# A minibinder against a Floricoccus Nudix hydrolase

The surface this binder covers on its target, a Nudix hydrolase domain-containing protein from Floricoccus, is made largely of loops. One displays a tryptophan and a proline, and another runs through a histidine, proline and cysteine into a helix. Charged side chains line the edges. The binder is a helical protein of 69 residues.

Target sequence: MSRAQLVSFTNMCMIYDDQGKVLVQKRTKKDWPGLTLPGGHVEENETFYDAVIREVYEETGLTIENPELCGTMQYLPGDGVSQISFLYKTKDFSGQLMSSEEGRVFWIDKTEIFEHPCSSGLKEIMEVINNDQITEFYYKKVGDDWIMDLY

Starting binder sequence: SRRERINEMLEEMAEELVDVEEEDDPDEAIDLFESMYEEVKEETGGSLSMYDFQKAFFPYYQKVRRLRR

Folding the sequences together gives this model.
């Protein structure tokens, strides 16, 4: 019997500057409201590295360089598509900021993010990104509850 | 109990939020979400953070979204 699991590969990228600003996205898709990081699905025949560069460009108009892989989120909703999300950061960007069909993008003070509605798990995602000692976010539905563990 | 009242509020709020999200105005959904937070915050003594509200609310929201697929 195969031990293969069906998962979607996705990514998220924290783009930040020396002034403590982070680029966030306010999505137009009809789902959980609030701020999130740019990112999306890894396409077939695409490296994870290339995927995050492409998704950032498509959603923000920025060209990033040297995305640093900080860790992963393992998202296990039970009755939906499981995901492995690759979590990146970079301060190396160029180009003109442009919102996309997926939502408006804008810079925000890093310390203000969680005063706003945010995508579920964004705080834990940013813990992985901002702490070199943490590389995994385990986000699993168990019955009616959710486990949100960092490693 | 207060906890039971809060849980009932969250169930009703989840239905309402998904109804509004199915309309074509995402800014209305965010405004509604923020007002729900303020209402629950008031019911819990005024110290509830947005993060804690979201953590408590998310399972109710996901249940409604799943049932309406």
């Amino acid at each position: 019997m195969s031990r293969a699991q069906l998962v979607s590969f996705t990514n998220m990228c924290m783009i930040y500057d020396d002034q403590g600003k982070v680029l966030v996205q306010k999505r137009t898709k009809k789902d959980w409201p609030g701020l999130t990081l740019p990112g999306g699905h890894v396409e077939e025949n695409e490296t994870f590295y290339d995927a995050v560069i492409r998704e950032v460009y498509e959603e923000t108009g920025l060209t990033i360089e040297n995305p640093e892989l900080c860790g992963t989120m393992q998202y296990l909703p039970g009755d939906g598509v499981s995901q492995i999300s690759f979590l990146y950061k970079t301060k190396d960007f160029s180009g003109q900021l442009m919102s996309s069909e997926e939502g408006r993008v804008f810079w925000i003070d890093k310390t203000e993010i969680f005063e706003h509605p945010c995508s579920s798990g964004l705080k834990e995602i940013m813990e992985v990104i901002n702490n070199d000692q943490i590389t995994e976010f385990y986000y699993k539905k168990v019955g009616d509850d959710w486990i949100m563990d960092l490693y | 109990s207060r906890r039971e009242r809060i849980n009932e509020m969250l169930e009703e709020m989840a239905e309402e939020l998904v109804d509004v999200e199915e309309e074509d105005d995402p800014d209305e959904a965010i405004d509604l979400f923020e007002s729900m937070y303020e209402e629950v915050k008031e019911e819990t003594g005024g110290s509830l953070s947005m993060y804690d509200f979201q953590k408590a609310f998310f399972p109710y929201y996901q249940k409604v979204r799943r049932l309406r697929r």

All complexes described here are computer models, and the binding outcomes are predictions drawn from them, not measurements. Each candidate is compared with the parent sequence, the best design up to that point. Mutations are always in the binder, and the residues they contact belong to the target.

## The face of helix 3

With tyrosine in place of both Met50 and Gln54, and aspartate in place of Glu22, the binder is predicted to bind less avidly. In the parent, Met50 rests on the target's His116 and Pro117, while Gln54 lies against Trp32 and hydrogen-bonds to the Cys118 backbone. Glu22 only grazes Lys30. The candidate has no reliable docked model, so crowding by the new rings is only a guess.

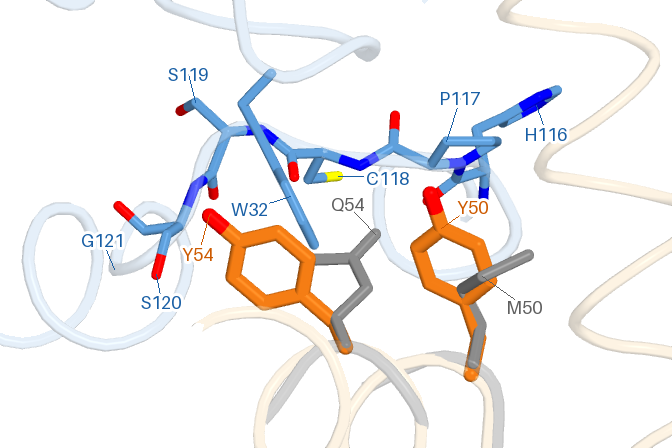
Tyr50 and Tyr54, overlaid on the parent's pose near target Trp32, His116 and Pro117, with old side chains gray, new ones orange and target residues blue. Here and below, any dashes link polar atoms that lie close in one sampled model; the text goes by what most predictions agree on, which may be fewer bonds.

For predicted binding, glutamate in place of Pro59 with aspartate in place of Tyr61 is harmful. Pro59 lies against the target's Trp146, and Tyr61 against Trp32, whose backbone it also hydrogen-bonds. Again no dependable pose emerges. Acids are plausibly poor partners for these tryptophan rings.

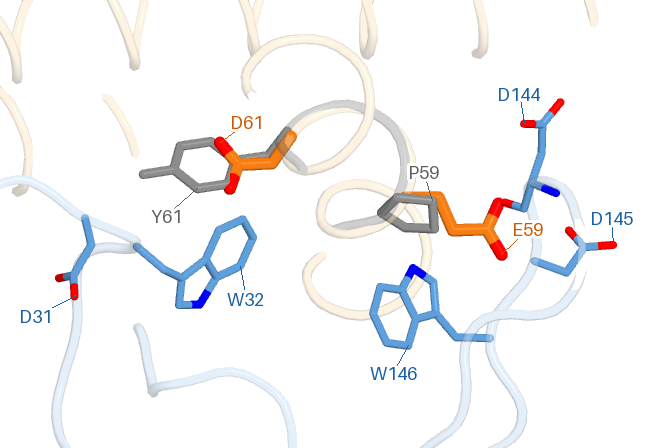
Glu59 and Asp61, overlaid on the parent's pose near target Trp32 and Trp146.

## Around the target's Trp32 and Pro33

Here is the computed call for methionine in place of Ile30 and isoleucine in place of both Phe33 and Phe58: binding is up. Met30 keeps the target's Lys26, gives up Pro33 and reaches Leu35 and Pro117. Ile33 touches the same Trp32, Pro33 and Pro117 as the ring it replaces, while Ile58 retains Trp32 but loses Ser120 and Trp146. Aliphatic side chains may fit better here, though no single mutation can take the credit. This candidate becomes the parent.

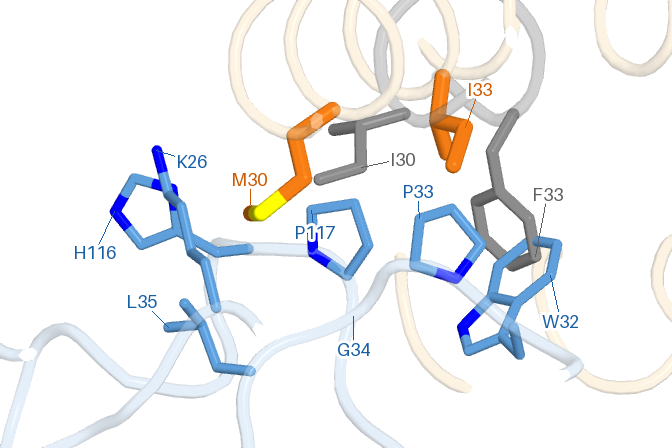
Met30 and Ile33 beside target Lys26, Trp32, Pro33, Leu35 and Pro117.

In the variant with arginine in place of Met50 and proline in place of Gln54, the binder's modelled hold is much weaker. No trustworthy pose is found. Proline cannot reproduce the glutamine's hydrogen bond to the target's Cys118 and may distort helix 3, while arginine brings charge to a spot methionine fills against Pro117.

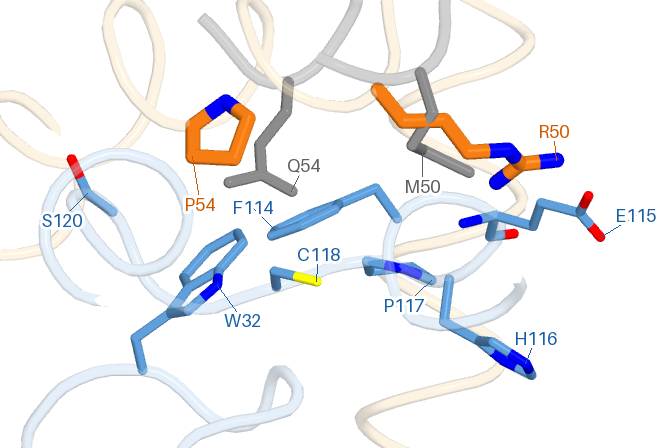
Arg50 and Pro54 with target Trp32, His116, Pro117 and Cys118.

Predicted binding with leucine in place of Phe57: greatly improved. Both side chains lie against the target's Trp32, but new contacts appear elsewhere: binder Leu17 reaches Trp32, Met30 reaches Gly34, and Tyr51 reaches Phe114. The smaller residue may let the helices settle more closely around the tryptophan. Leu57 is carried forward.

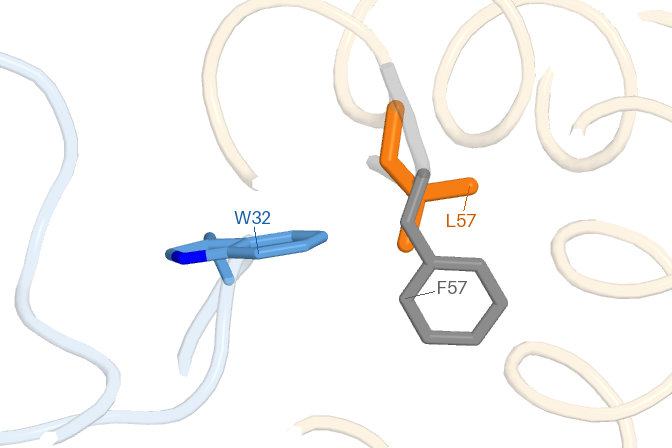
Leu57 against target Trp32.

The short version for phenylalanine in place of Ile33: likely much worse binding, by prediction. This reversal keeps the local contacts with the target's Trp32, Pro33 and Pro117. However, binder Tyr51 loses Phe114, Cys118 and its hydrogen bond to the Gly121 backbone. The ring seems to shift how the binder sits, which suggests that Ile33 contributed to the earlier triple mutant's gain.

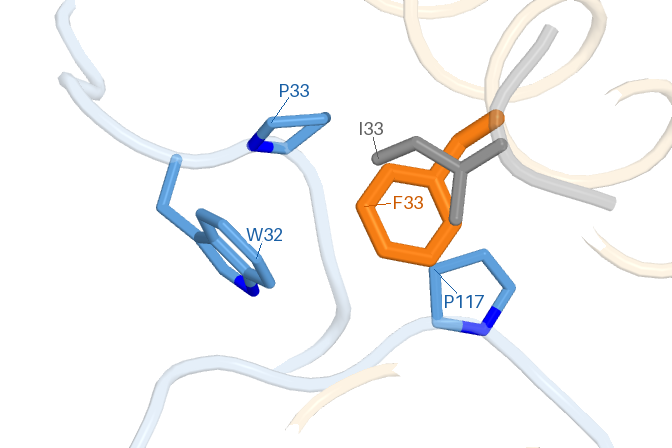
Phe33 among target Trp32, Pro33 and Pro117.

With valine in place of Glu21 and phenylalanine in place of Tyr61, the binder is expected to bind more avidly. Glu21 touches the target's Pro33, and Val21 adds Lys30 and Asp31. Phe61 stays on Asp31 and Trp32 but gives up the tyrosine's hydrogen bond to the Asp31 backbone. A less polar covering may suit this loop, as may removing an acid near Asp31. Both mutations join the parent.

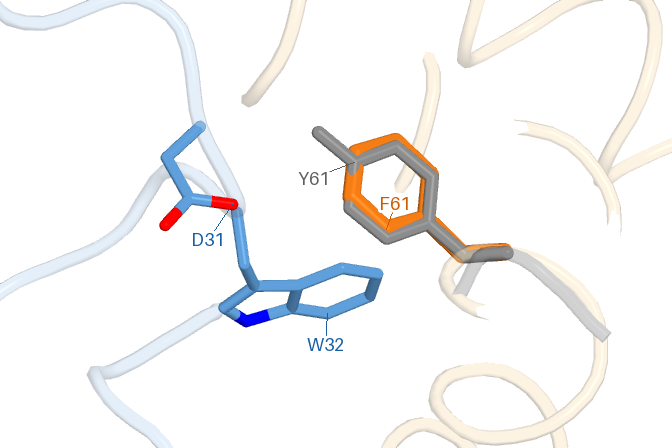
Phe61 beside target Asp31 and Trp32.

## The ends of helix 3 and the central patch

For modelled binding, histidine in place of Tyr51 with threonine in place of Arg66 is detrimental. Tyr51 spans the target's Phe114, Cys118, Lys123 and Glu124, hydrogen-bonding to Glu124 and the backbone of Gly121 and Lys123. The shorter histidine merely brushes Phe114 and Lys123. Thr66 gives up a salt bridge to Asp144, though it also removes a positive charge near Lys141. Losing the tyrosine's network is the likelier cause, but the two are not separated.

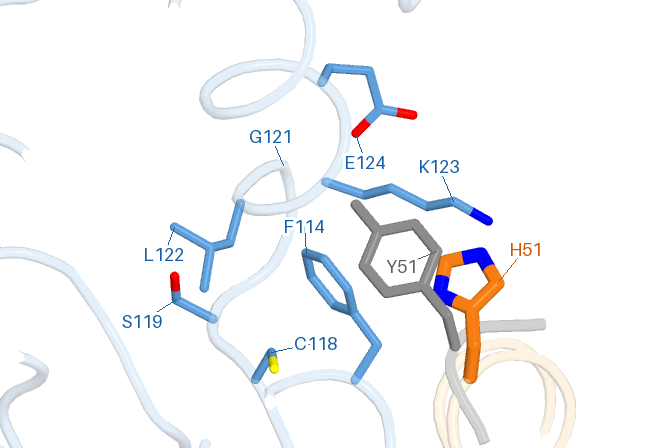
His51 near target Phe114, Gly121, Lys123 and Glu124.

The prediction for tryptophan in place of Leu17, glutamine in place of Ile33 and isoleucine in place of Arg66: binding is sharply down. Trp17 adds the target's Pro33 to its Trp32 contact, but Gln33 loses both and keeps only Pro117. Ile66 has no lasting partner. A polar amide in this nonpolar patch is a reasonable suspect.

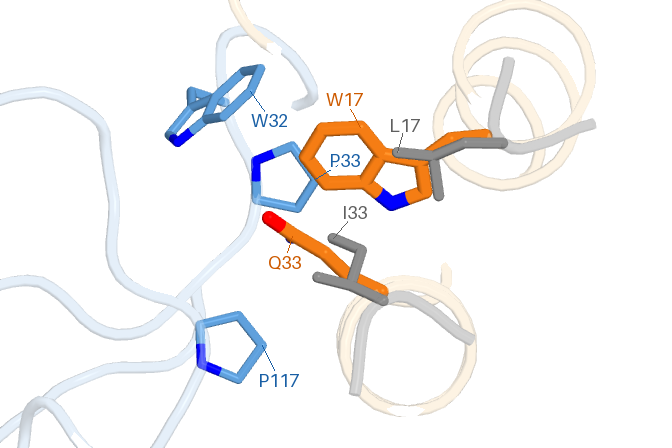
Trp17 and Gln33 with target Trp32, Pro33 and Pro117.

## Between the target's Lys26 and Pro117

In the variant with glutamate in place of Asp27, isoleucine in place of Met30 and phenylalanine in place of Ile58, the predicted hold is essentially unchanged. Glu27 preserves the salt bridges to the target's Lys26 and Arg104. Ile30 keeps the methionine's partners except Leu35, and Phe58 adds Trp146. These like-for-like swaps appear tolerated, although gains and losses could cancel. The parent stays.

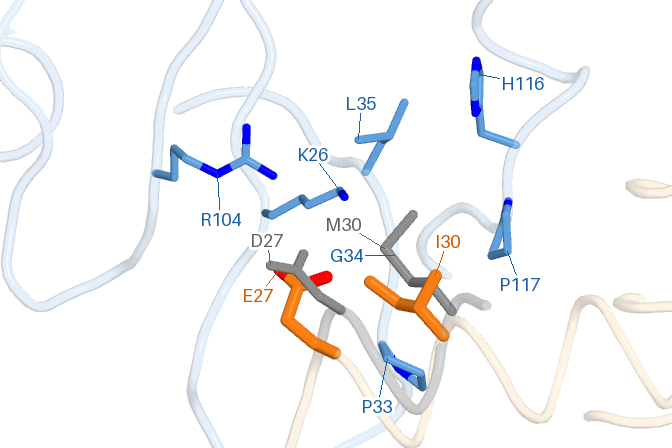
Glu27 and Ile30 near target Lys26, Leu35, Arg104 and Pro117.

Computed binding with serine in place of Asp27 and glutamine in place of Met30: greatly reduced. Ser27 loses the salt bridges. Gln30 hydrogen-bonds to the target's Lys26 but leaves Pro33, Gly34, Leu35 and Pro117. Charge pairing and nonpolar packing disappear together, so either could be responsible.

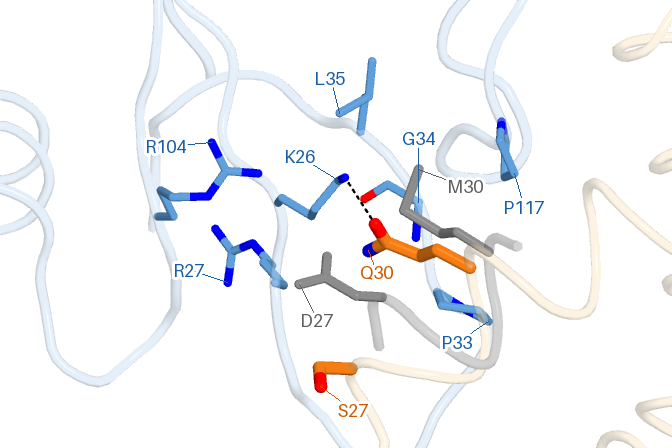
Ser27 and Gln30 with target Lys26, Pro33, Leu35 and Arg104.

In short, for phenylalanine in place of both Met50 and Gln54, much worse binding is predicted. No credible pose results. As with the tyrosines, rigid rings may not fit where flexible chains lie along the target's His116 to Cys118, and phenylalanine cannot hydrogen-bond to that backbone as glutamine does.

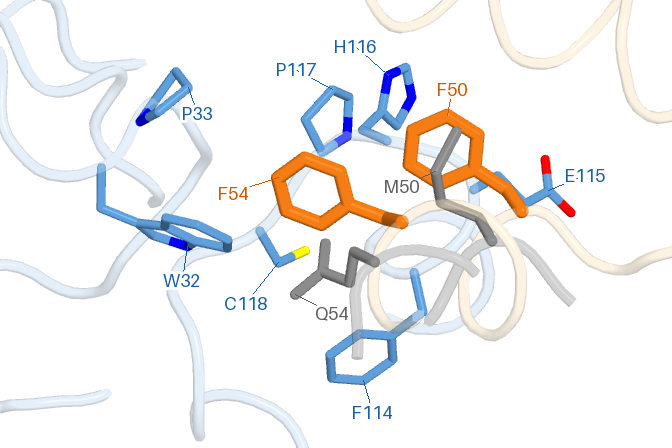
Phe50 and Phe54 near target Trp32, His116, Pro117 and Cys118.

With only glutamine in place of Met30, the binder is predicted to bind far less avidly. Gln30 again bonds to the target's Lys26 and abandons the rest of the pocket. The new hydrogen bond apparently cannot repay the lost nonpolar packing. This mutation is enough to explain the earlier result with Ser27, leaving the value of Asp27 unresolved.

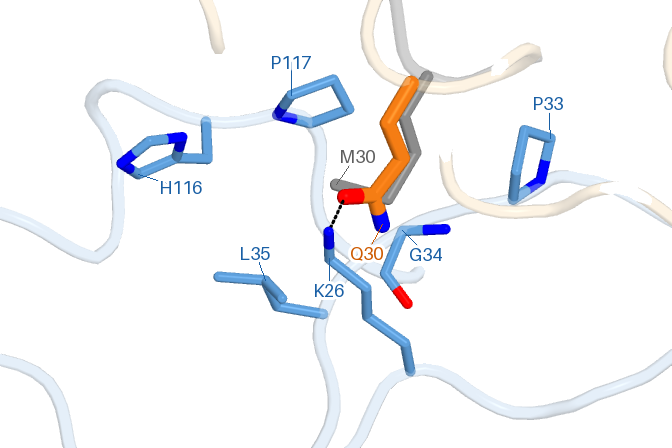
Gln30 beside target Lys26, Pro33, Leu35 and Pro117.

## The rim and the pockets within it

For predicted binding, methionine in place of Gln62 is inconsequential. The glutamine skims the target's Lys141 and Trp146, whereas methionine settles on Trp146. Binder Tyr51 meanwhile loses Cys118. Extra packing at this edge seems to offer little, and the parent is retained.

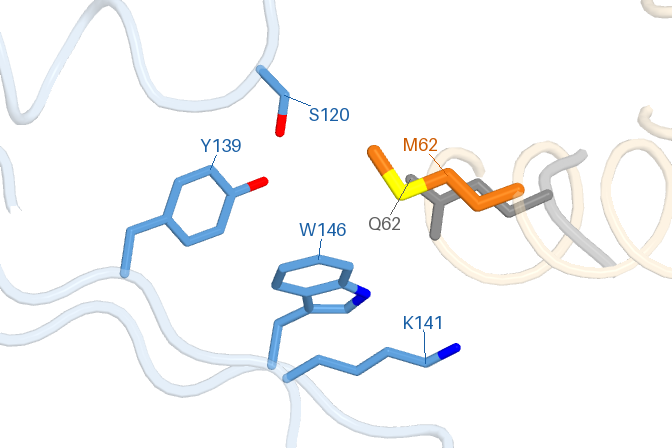
Met62 near target Lys141 and Trp146.

The modelled call for tyrosine in place of both Val21 and Arg65: binding is down. Tyr21 gains a hydrogen bond to the target's Lys30 backbone but loses Asp31. Tyr65 makes only glancing contact where arginine has its own bond to the Lys30 backbone and a salt bridge to Asp31. Binder Phe61 also leaves Asp31, so a looser grip on that aspartate may explain the drop.

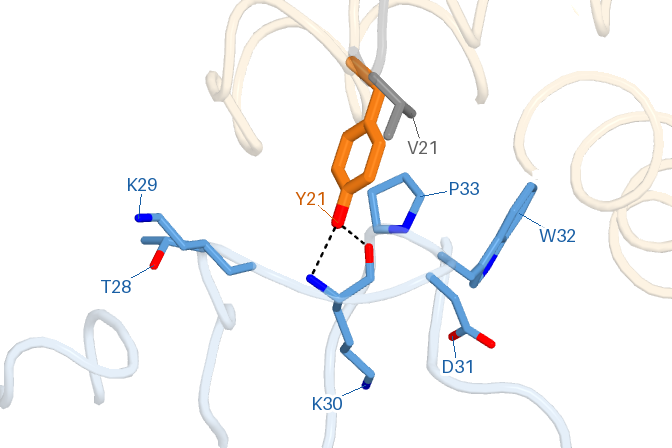
Tyr21 along target Lys30, Asp31 and Pro33.

In the variant with histidine in place of Leu57, methionine in place of Ile58 and asparagine in place of Lys63, the computed hold is far weaker. His57 loses the target's Trp32, and Met58 trades Trp32 and Ser120 for Trp146. Position 63 has no stable target contact before or after. Uncovering Trp32 is the probable cost.

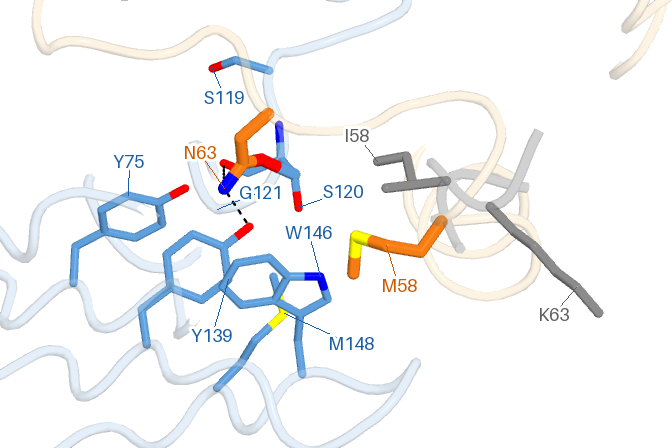
Met58 and Asn63 with target Ser120 and Trp146.

Predicted binding with tryptophan in place of Met30 and glutamate in place of Ile33: much reduced. Both new residues lose the target's Pro33, although Trp30 adds His116. Binder Tyr51 again loses Phe114, Cys118 and its bond to Gly121. Excess bulk, a charge against nonpolar rings, or both may unseat the binder.

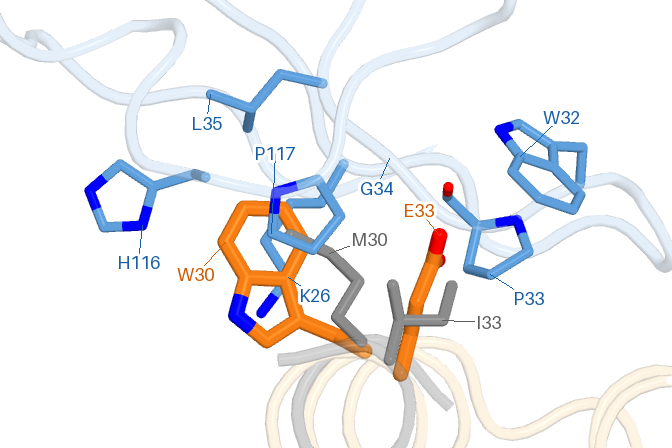
Trp30 and Glu33 near target Trp32, Pro33, His116 and Pro117.

The short version for asparagine in place of Glu23: no real change is predicted. The glutamate hardly reaches the target's Lys30, and asparagine has no consistent partner, as befits a peripheral position. The mutation is not kept.

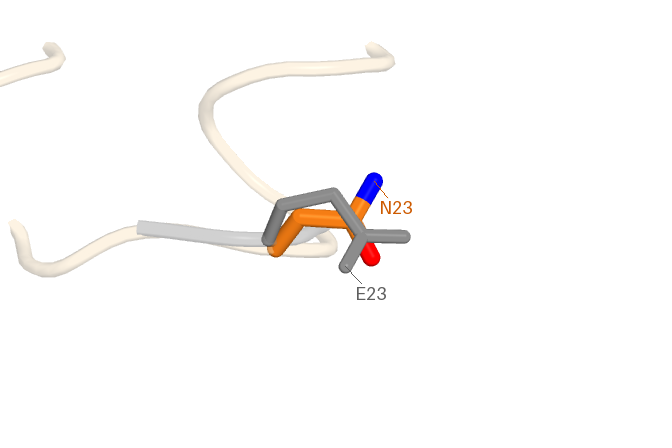
Asn23, with no target residue near enough to be drawn.

## What this target wants from a binder

The best design is the candidate that introduces Val21 and Phe61, and it also carries Met30, Ile33, Leu57 and Ile58. Its interface is modelled with confidence, and its predicted binding is far better than that of the starting design.

Final binder sequence: SRRERINEMLEEMAEELVDVVEEDDPDEAMDLIESMYEEVKEETGGSLSMYDFQKALIPYFQKVRRLRR

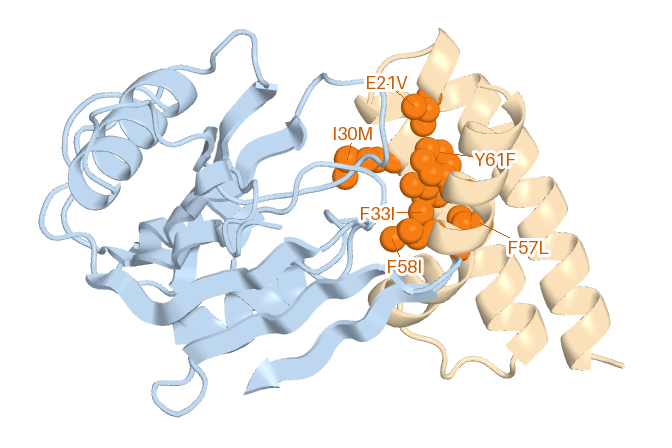
The final complex, with the target pale blue, the binder pale orange and side chains that differ from the start as orange spheres.

The predictions favor a close, nonpolar fit around the target's Trp32, Pro33 and Pro117. The clearest preferences are binder Ile33 and Leu57 over phenylalanine, and Met30 over glutamine, each shown by a single mutation. Binder Leu17, Val21, Ile58 and Phe61 complete that covering. Isoleucine at 30 and phenylalanine at 58 appear acceptable, while positions 23 and 62 show little sensitivity to the substitutions tried.

Around this core, the models favor keeping binder Met50 against Pro117, Gln54 bonded to the Cys118 backbone, and Tyr51 reaching Gly121 and Glu124. They also pair a binder acid at 27 with Lys26 and Arg104, and binder Arg65 with Asp31. These positions change only in combinations, so their individual worth is less certain.

The predictions argue against polar or charged residues in the central patch, aromatic rings at binder positions 33 and 57, and paired rings at 50 and 54. They also discourage giving up packing on the target's Trp32 and Pro33 for a new hydrogen bond or a contact at the rim.